# Side-chain replacements in a nanobody designed against a yeast glutaredoxin domain

The target is a glutaredoxin domain-containing protein from Saccharomycetales.

Target sequence: MVSAQTTEKVKQLIKTKPVFIASKTYCPYCSATKKTIEQITKEAYVLELDEEADGAEIQEALLELTGQRTVPNVFIGGQHIGGNSDVQVLKSQDKLEEKIKAVL

Starting nanobody, numbered sequentially along its chain: ELQLVESGGGLVQAGGSLTVSCAASGFIMSNFLIGWSRQAPGKERELVAGIDFLDITTYADTVKGRFTISRDNAKNTLYLQMNSLKPEDTAMYYCARATYSAVLEEYFILYWGQGTQVTVSG

This is the structural model for those sequences.
Amino acid sequence: MVSAQTTEKVKQLIKTKPVFIASKTYCPYCSATKKTIEQITKEAYVLELDEEADGAEIQEALLELTGQRTVPNVFIGGQHIGGNSDVQVLKSQDKLEEKIKAVL
Amino acid sequence: ELQLVESGGGLVQAGGSLTVSCAASGFIMSNFLIGWSRQAPGKERELVAGIDFLDITTYADTVKGRFTISRDNAKNTLYLQMNSLKPEDTAMYYCARATYSAVLEEYFILYWGQGTQVTVSG
Repeated sequence: MVSAQTTEKVKQLIKTKPVFIASKTYCPYCSATKKTIEQITKEAYVLELDEEADGAEIQEALLELTGQRTVPNVFIGGQHIGGNSDVQVLKSQDKLEEKIKAVL
Repeated sequence: ELQLVESGGGLVQAGGSLTVSCAASGFIMSNFLIGWSRQAPGKERELVAGIDFLDITTYADTVKGRFTISRDNAKNTLYLQMNSLKPEDTAMYYCARATYSAVLEEYFILYWGQGTQVTVSG
């Protein structure tokens, strides 16, 4: 049950943050993603859903918008990248830094 | 029940203009990547225009500058304004809901309507 207000909040984060990561503090894949991206930029916006009062509703909004429920849930320049495996694939292809630098 | 219903197609002279519409039901159009694809006889389906949930628009090179995609959120309706039409624009035009894979750099059409025919003569 996701309010229009929460959906718009999520859209604005995706739209305005060059790198946006929905995360949970205890998730090892989230930690791996944050570490990988920190090697490229310090400007990533990380939202720890387990620390947010509306975190569960935010996660449902992300599922509706992208089809992905899982964390990490990563956006670069408003483009949905996916989870940790997708981030690591882009890194192995030497495309991750290029995508991030293009939107900084 | 998810539905996409196209309308507004027809016969138009070369150089003319036409607007096609797509009414959506069963989902909030502004939360998704929605666009127009077309298929001419004997040709592959071609994505011509899209608008995503951030209101970023994209266009195929073949229609850039001539076609304009827009969305009316209150009516849950998508539009394609087609100007300076050419005979090669003749096709069945489909409203489509799609997704994009950044890793594959590809669009995937998930849902589409029955289409509306646009025929450009002359």

All structures and binding outcomes here are a computer model's predictions, not measurements.

## Trial 1: Y100N

The replacement Y100N, in the nanobody's CDR3, ranks far worse than the starting design. Y100 lies against Q79 on a strand of the target, and with asparagine in its place the model cannot position the nanobody with confidence. A tyrosine ring offers a broad face for a glutamine to rest on, and the much smaller amide probably cannot cover the same surface. The starting design remains the incumbent.

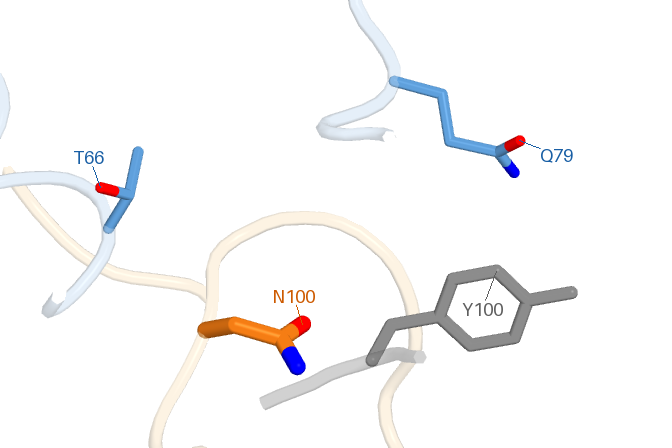
Y100N laid onto the earlier design's pose, with the old side chain in gray, the new one in orange and target residues T66 and Q79 in blue. Only one of the repeated predictions is pictured each time, with dashes for its possible hydrogen bonds; only those that persist from model to model count as bonds in the text.

## Trial 2: F53L

With F53L in CDR2, the nanobody is much less likely to bind, by the model. F53 sits against the target's K11, I14 and L65, bridging helical residues that are far apart in sequence. The variant has no reliable placement. Leucine is still hydrophobic, so the loss suggests that this patch needs the reach or flat shape of the ring as well. F53 stays.

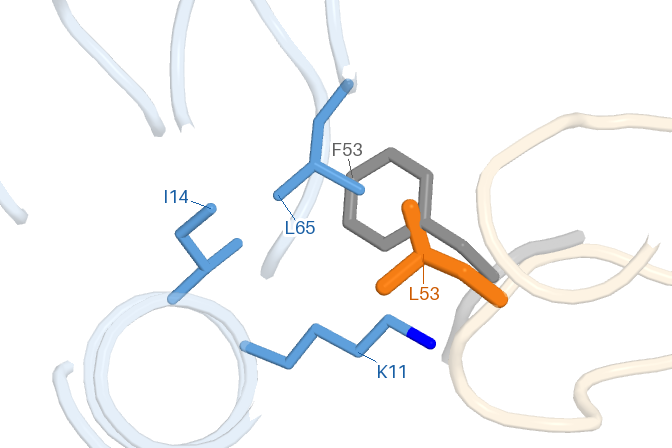
F53L superimposed on the earlier pose, with target residues K11, I14 and L65.

## Trial 3: A102V

A102V in CDR3 ranks far below the incumbent and is discarded. The alanine methyl rests against the target's strand residues Q79 and I81. Valine adds bulk right beside the backbone, where it is hard to turn out of the way. The predicted complex becomes uncertain, so crowding is only an inference, but a close approach to this strand may leave room for little more than alanine.

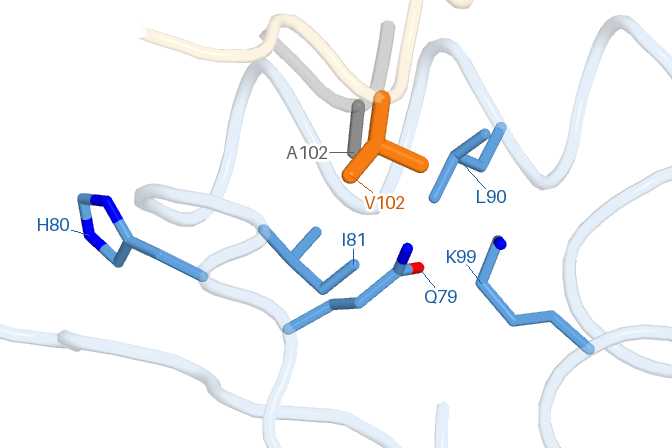
A102V with target residues Q79, H80, I81, L90 and K99.

## Trial 4: L54Q

The model ranks L54Q, in CDR2, far worse. In the incumbent, L54 meets the target's helical I14 and K15 and the loop residue G78. An isoleucine, a lysine's hydrocarbon stem and a glycine can make a largely nonpolar seat. Glutamine would put an amide there, perhaps shedding water without finding a hydrogen-bond partner, though the variant yields no dependable structure to check. Leucine is retained.

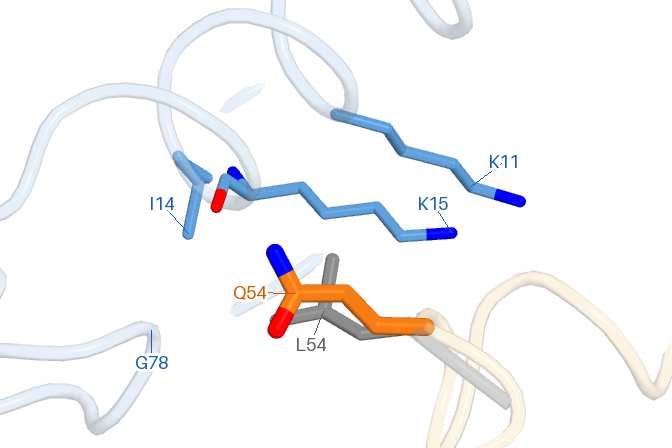
L54Q overlaid on the earlier pose, beside target residues K11, I14, K15 and G78.

## Trial 5: L54D

L54D makes predicted binding much less likely, and the incumbent stands. A carboxylate might seem a natural partner for the target's K15, but leucine's contacts with that lysine, I14 and G78 are packing contacts. The model finds no convincing arrangement for the aspartate variant. Any attraction to the lysine apparently fails to make up for the lost nonpolar surface and the cost of partly burying a charge.

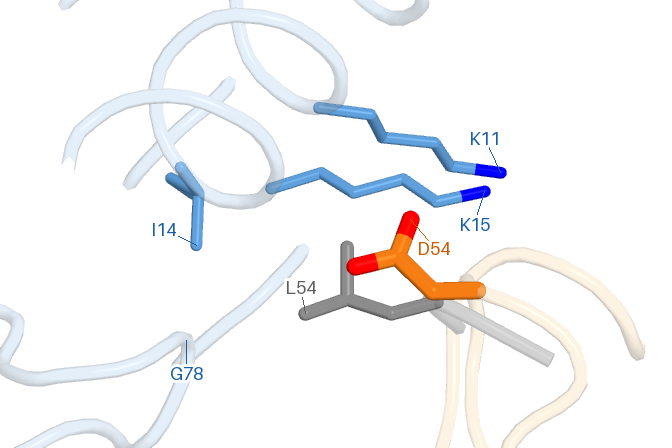
L54D placed on the earlier pose, with K11, I14, K15 and G78 of the target.

## Trial 6: L54P

Proline at the same position, L54P, also ranks far worse and is dropped. Although nonpolar, it curls back onto its own backbone and is unlikely to reach the target's I14, K15 and G78 as leucine does. It also restricts the backbone and could reshape CDR2 next to F53. With the docking uncertain, these effects cannot be separated.

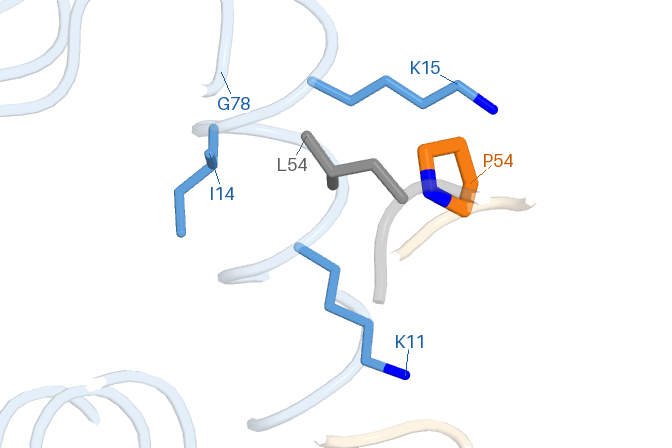
L54P laid onto the earlier pose, showing target residues K11, I14, K15 and G78.

## Trial 7: N31I

In CDR1, N31I leaves the nanobody far less likely to bind, according to the model. N31 hydrogen-bonds to the target's K11 and E64 while leaning on L65. Its amide suits that setting because it can both accept a bond from a lysine and donate one to a glutamate. An isoleucine side chain can do neither, which may be why the variant has no well-defined binding mode. N31 is kept.

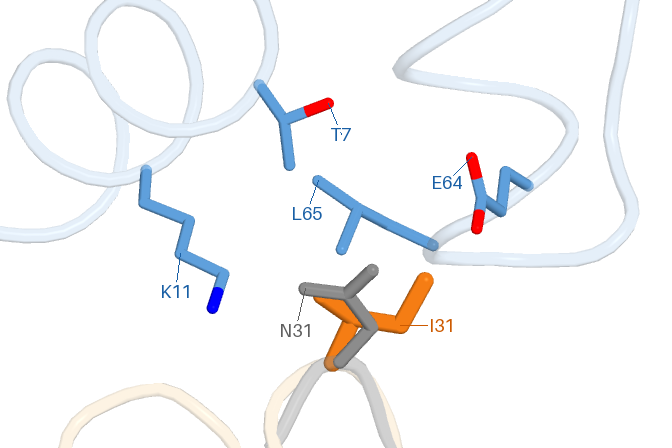
N31I superimposed on the earlier pose, with target residues T7, K11, E64 and L65.

## Trial 8: V103I

V103I in CDR3 ranks much worse than the incumbent. V103 nestles against D86 and L90 on a target helix. Isoleucine keeps the branching and the hydrophobic character and adds just one carbon, yet the model loses confidence in the complex. A tight fit against the helix is plausible, although the contacts alone do not explain so large a drop. Valine stays.

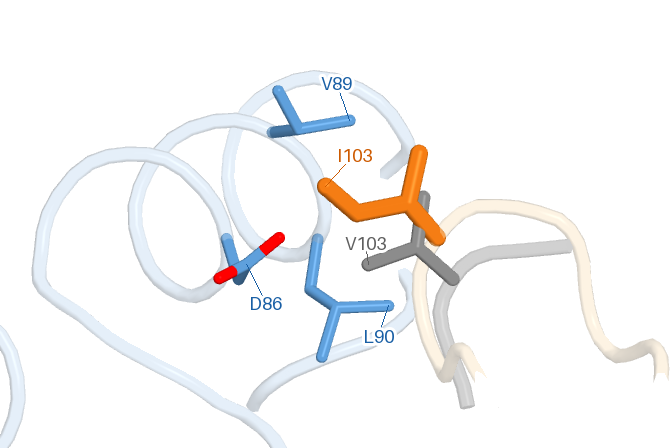
V103I beside target residues D86, V89 and L90.

## Trial 9: N31Y

The replacement N31Y falls far down the ranking and is not carried forward. Asparagine holds its polar group close to the backbone, within bonding distance of the target's K11 and E64. Tyrosine can also donate and accept hydrogen bonds, but its hydroxyl sits at the far end of a rigid ring and would probably overshoot those partners. No trustworthy pose emerges for the variant.

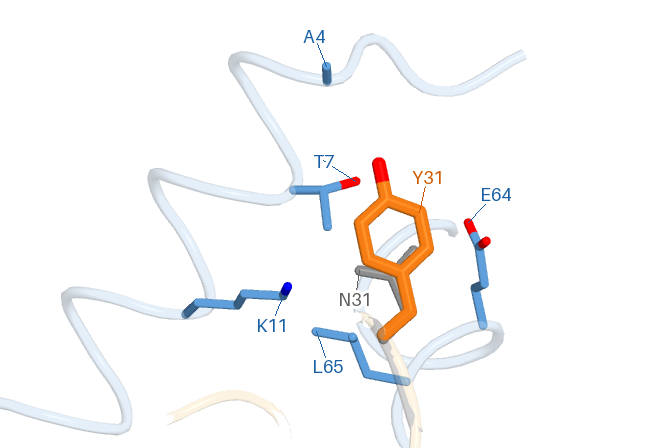
N31Y overlaid on the earlier pose, among target residues A4, T7, K11, E64 and L65.

## Trial 10: F32H

With F32H in CDR1, the design ranks far better. F32 simply lies against the target's E64, offering a nonpolar ring to an acidic residue. H32 preserves that packing and adds a hydrogen bond to E64, and the neighboring binder residue N31 now packs against the glutamate too.

Histidine probably suits the site because it keeps a flat ring while supplying a nitrogen that can donate a hydrogen bond. The added N31 contact suggests that this stretch of CDR1 also seats more closely. The F32H design becomes the incumbent.

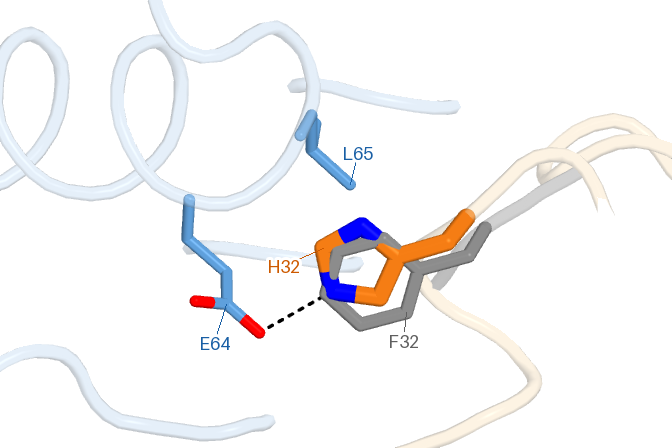
F32H with target residues E64 and L65.

## Trial 11: N31E

Made on the F32H background, N31E is much less likely to bind, by the model. N31 now combines its hydrogen bonds to the target's K11 and E64 with packing against E64 and L65. Glutamate could in principle pair with K11, but it is longer, lacks the amide's donor and brings a negative charge toward E64. That mismatch is a likely reason the model cannot settle on a complex. The incumbent is unchanged.

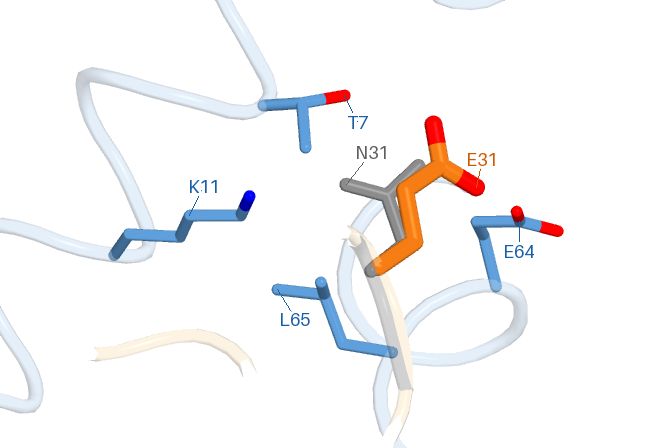
N31E placed on the earlier pose, with T7, K11, E64 and L65 of the target.

## Trial 12: L54Y

L54Y ranks far worse and is set aside. In the present incumbent, L54 touches the target's K11 as well as I14, K15 and G78, whereas the tyrosine variant cannot be placed reliably. Tyrosine has ample surface for packing, but it is long, flat and polar at the tip. Together with glutamine, aspartate and proline, it suggests a site that selects for leucine's size and shape as well as its hydrophobicity.

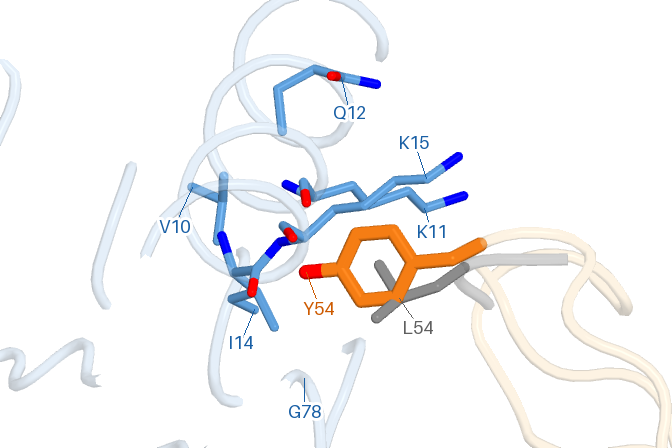
L54Y laid onto the earlier pose, with target residues V10, K11, Q12, I14, K15 and G78.

## Trial 13: N31W

Predicted binding becomes far less likely with N31W, so asparagine stays. The compact amide fits among the target's K11, E64 and L65, and tryptophan substitutes the largest side chain available. Its indole can donate a hydrogen bond but has no counterpart to the amide oxygen. Both bulk and misplaced bonding groups could matter, though the modelled complex is too uncertain to show either.

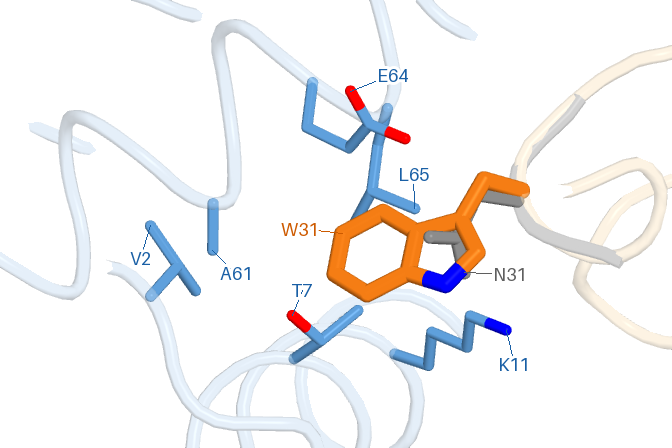
N31W superimposed on the earlier pose, among target residues V2, T7, K11, A61, E64 and L65.

## Trial 14: F53I

F53I ranks much worse than the incumbent. Where phenylalanine spans the target's K11, I14 and L65, isoleucine reaches only L65. The effect spreads to other binder residues: N31 loses its hydrogen bond to target E64, and L54 loses contact with target K11. Taken with F53L, this suggests that the ring fills a space the smaller aliphatic side chains cannot, and helps hold both CDR1 and CDR2 in position. F53 is retained.

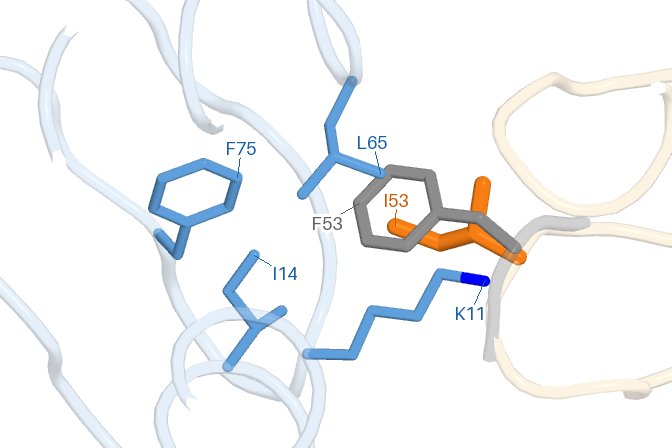
F53I with target residues K11, I14, L65 and F75.

## Trial 15: N31S

The model judges N31S far less likely to bind, and the incumbent holds. Serine is small and polar, so crowding is an unlikely explanation for the poorly defined complex. More probably its short hydroxyl cannot span the target's K11 and E64, and offers less surface to L65. The replacements tried here all point to a need for asparagine's particular combination of length, donor and acceptor.

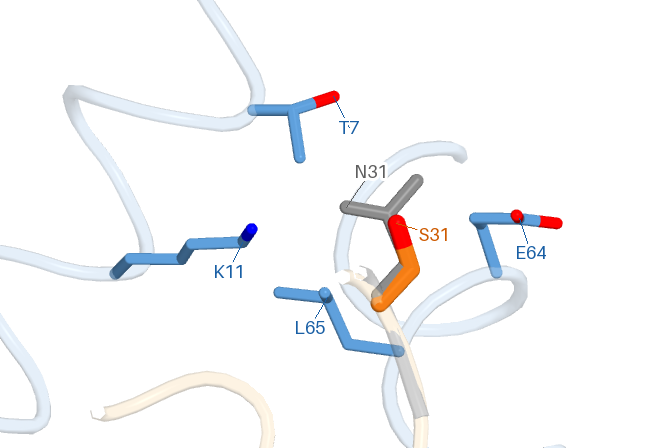
N31S overlaid on the earlier pose, beside target residues T7, K11, E64 and L65.

## Trial 16: E105D

Shortening an acidic side chain in CDR3, E105D, ranks far worse. E105 forms a salt bridge with K95 on a target helix, while D105 makes no persistent contact with the target. Elsewhere, binder N31 loses its hydrogen bond to target E64, and binder A102 comes away from target Q79. The charge is the same, so reach seems to be the issue, and losing this anchor may let the whole nanobody shift. Glutamate stays.

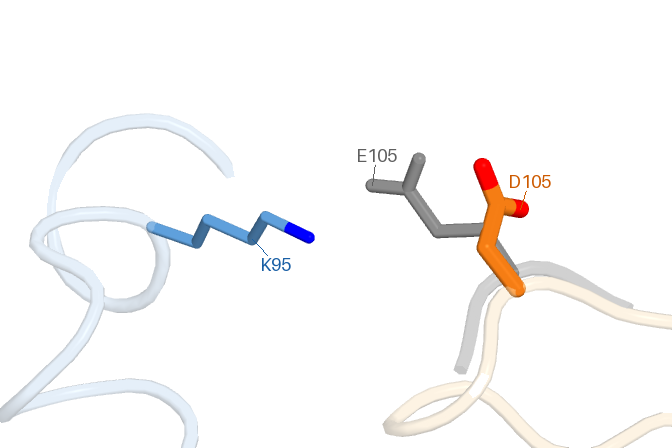
E105D with target residue K95.

## Trial 17: T99R

T99R in CDR3 ranks better than the incumbent. T99 has no consistent contact with the target, and R99 only grazes the target's T66 and G67, where a helix gives way to a loop. Such light contact does not really explain the gain. The long, positive side chain might complement the region around target E64 or influence the shape of CDR3, but both ideas are conjecture. The new incumbent carries F32H and T99R.

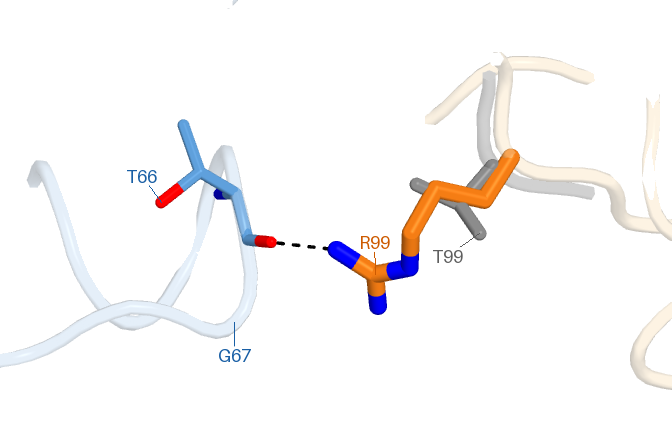
T99R beside target residues T66 and G67.

## Trial 18: L54Q

Repeated with H32 and R99 in place, L54Q again ranks far worse. Leucine lies against the target's K11, I14, K15 and G78, and exchanging it for glutamine once more leaves the model without a credible complex. The gains in CDR1 and CDR3 do not appear to offset a polar amide in this seat. The incumbent keeps L54.

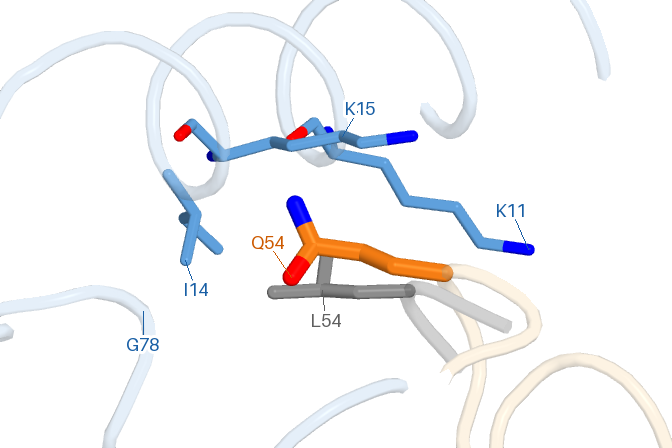
L54Q laid onto the earlier design's pose, with target residues K11, I14, K15 and G78.

## The best design and what the predictions favor

The best design overall carries F32H and T99R, and it ranks far better than the start, with a confidently predicted interface.

Final nanobody: ELQLVESGGGLVQAGGSLTVSCAASGFIMSNHLIGWSRQAPGKERELVAGIDFLDITTYADTVKGRFTISRDNAKNTLYLQMNSLKPEDTAMYYCARARYSAVLEEYFILYWGQGTQVTVSG

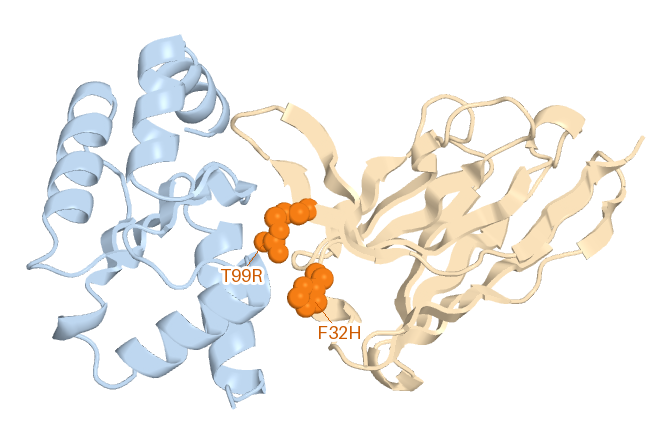
The whole final complex, with the target in pale blue, the nanobody in pale orange and the side chains changed by F32H and T99R as orange spheres.

Around the target's K11 and E64, the predictions favor precisely placed polar groups in CDR1. S30 makes a backbone hydrogen bond to K11, N31 bonds to both K11 and E64, and H32 offers E64 a ring that can also hydrogen-bond. Next to this, CDR2 supplies nonpolar packing: an aromatic F53 across the target's K11, I14 and L65, and an aliphatic L54 against its K11, I14, K15 and G78.

In CDR3, the favored pattern is the broad ring of Y100 on target Q79, a small A102 against target Q79 and I81, a compact V103 against target D86 and L90, and an acid long enough to reach target K95, as E105 is. Arginine is preferred to threonine at binder position 99, though it adds little direct contact.

The predictions argue against replacing the binder's N31 amide, putting polar, bulky or backbone-constraining residues at 54, giving up the rings at 53 and 100, enlarging 102 or 103, and shortening 105. Even a difference of one carbon can carry a large predicted cost, so the favored side chains match this surface in length and shape as well as in chemistry.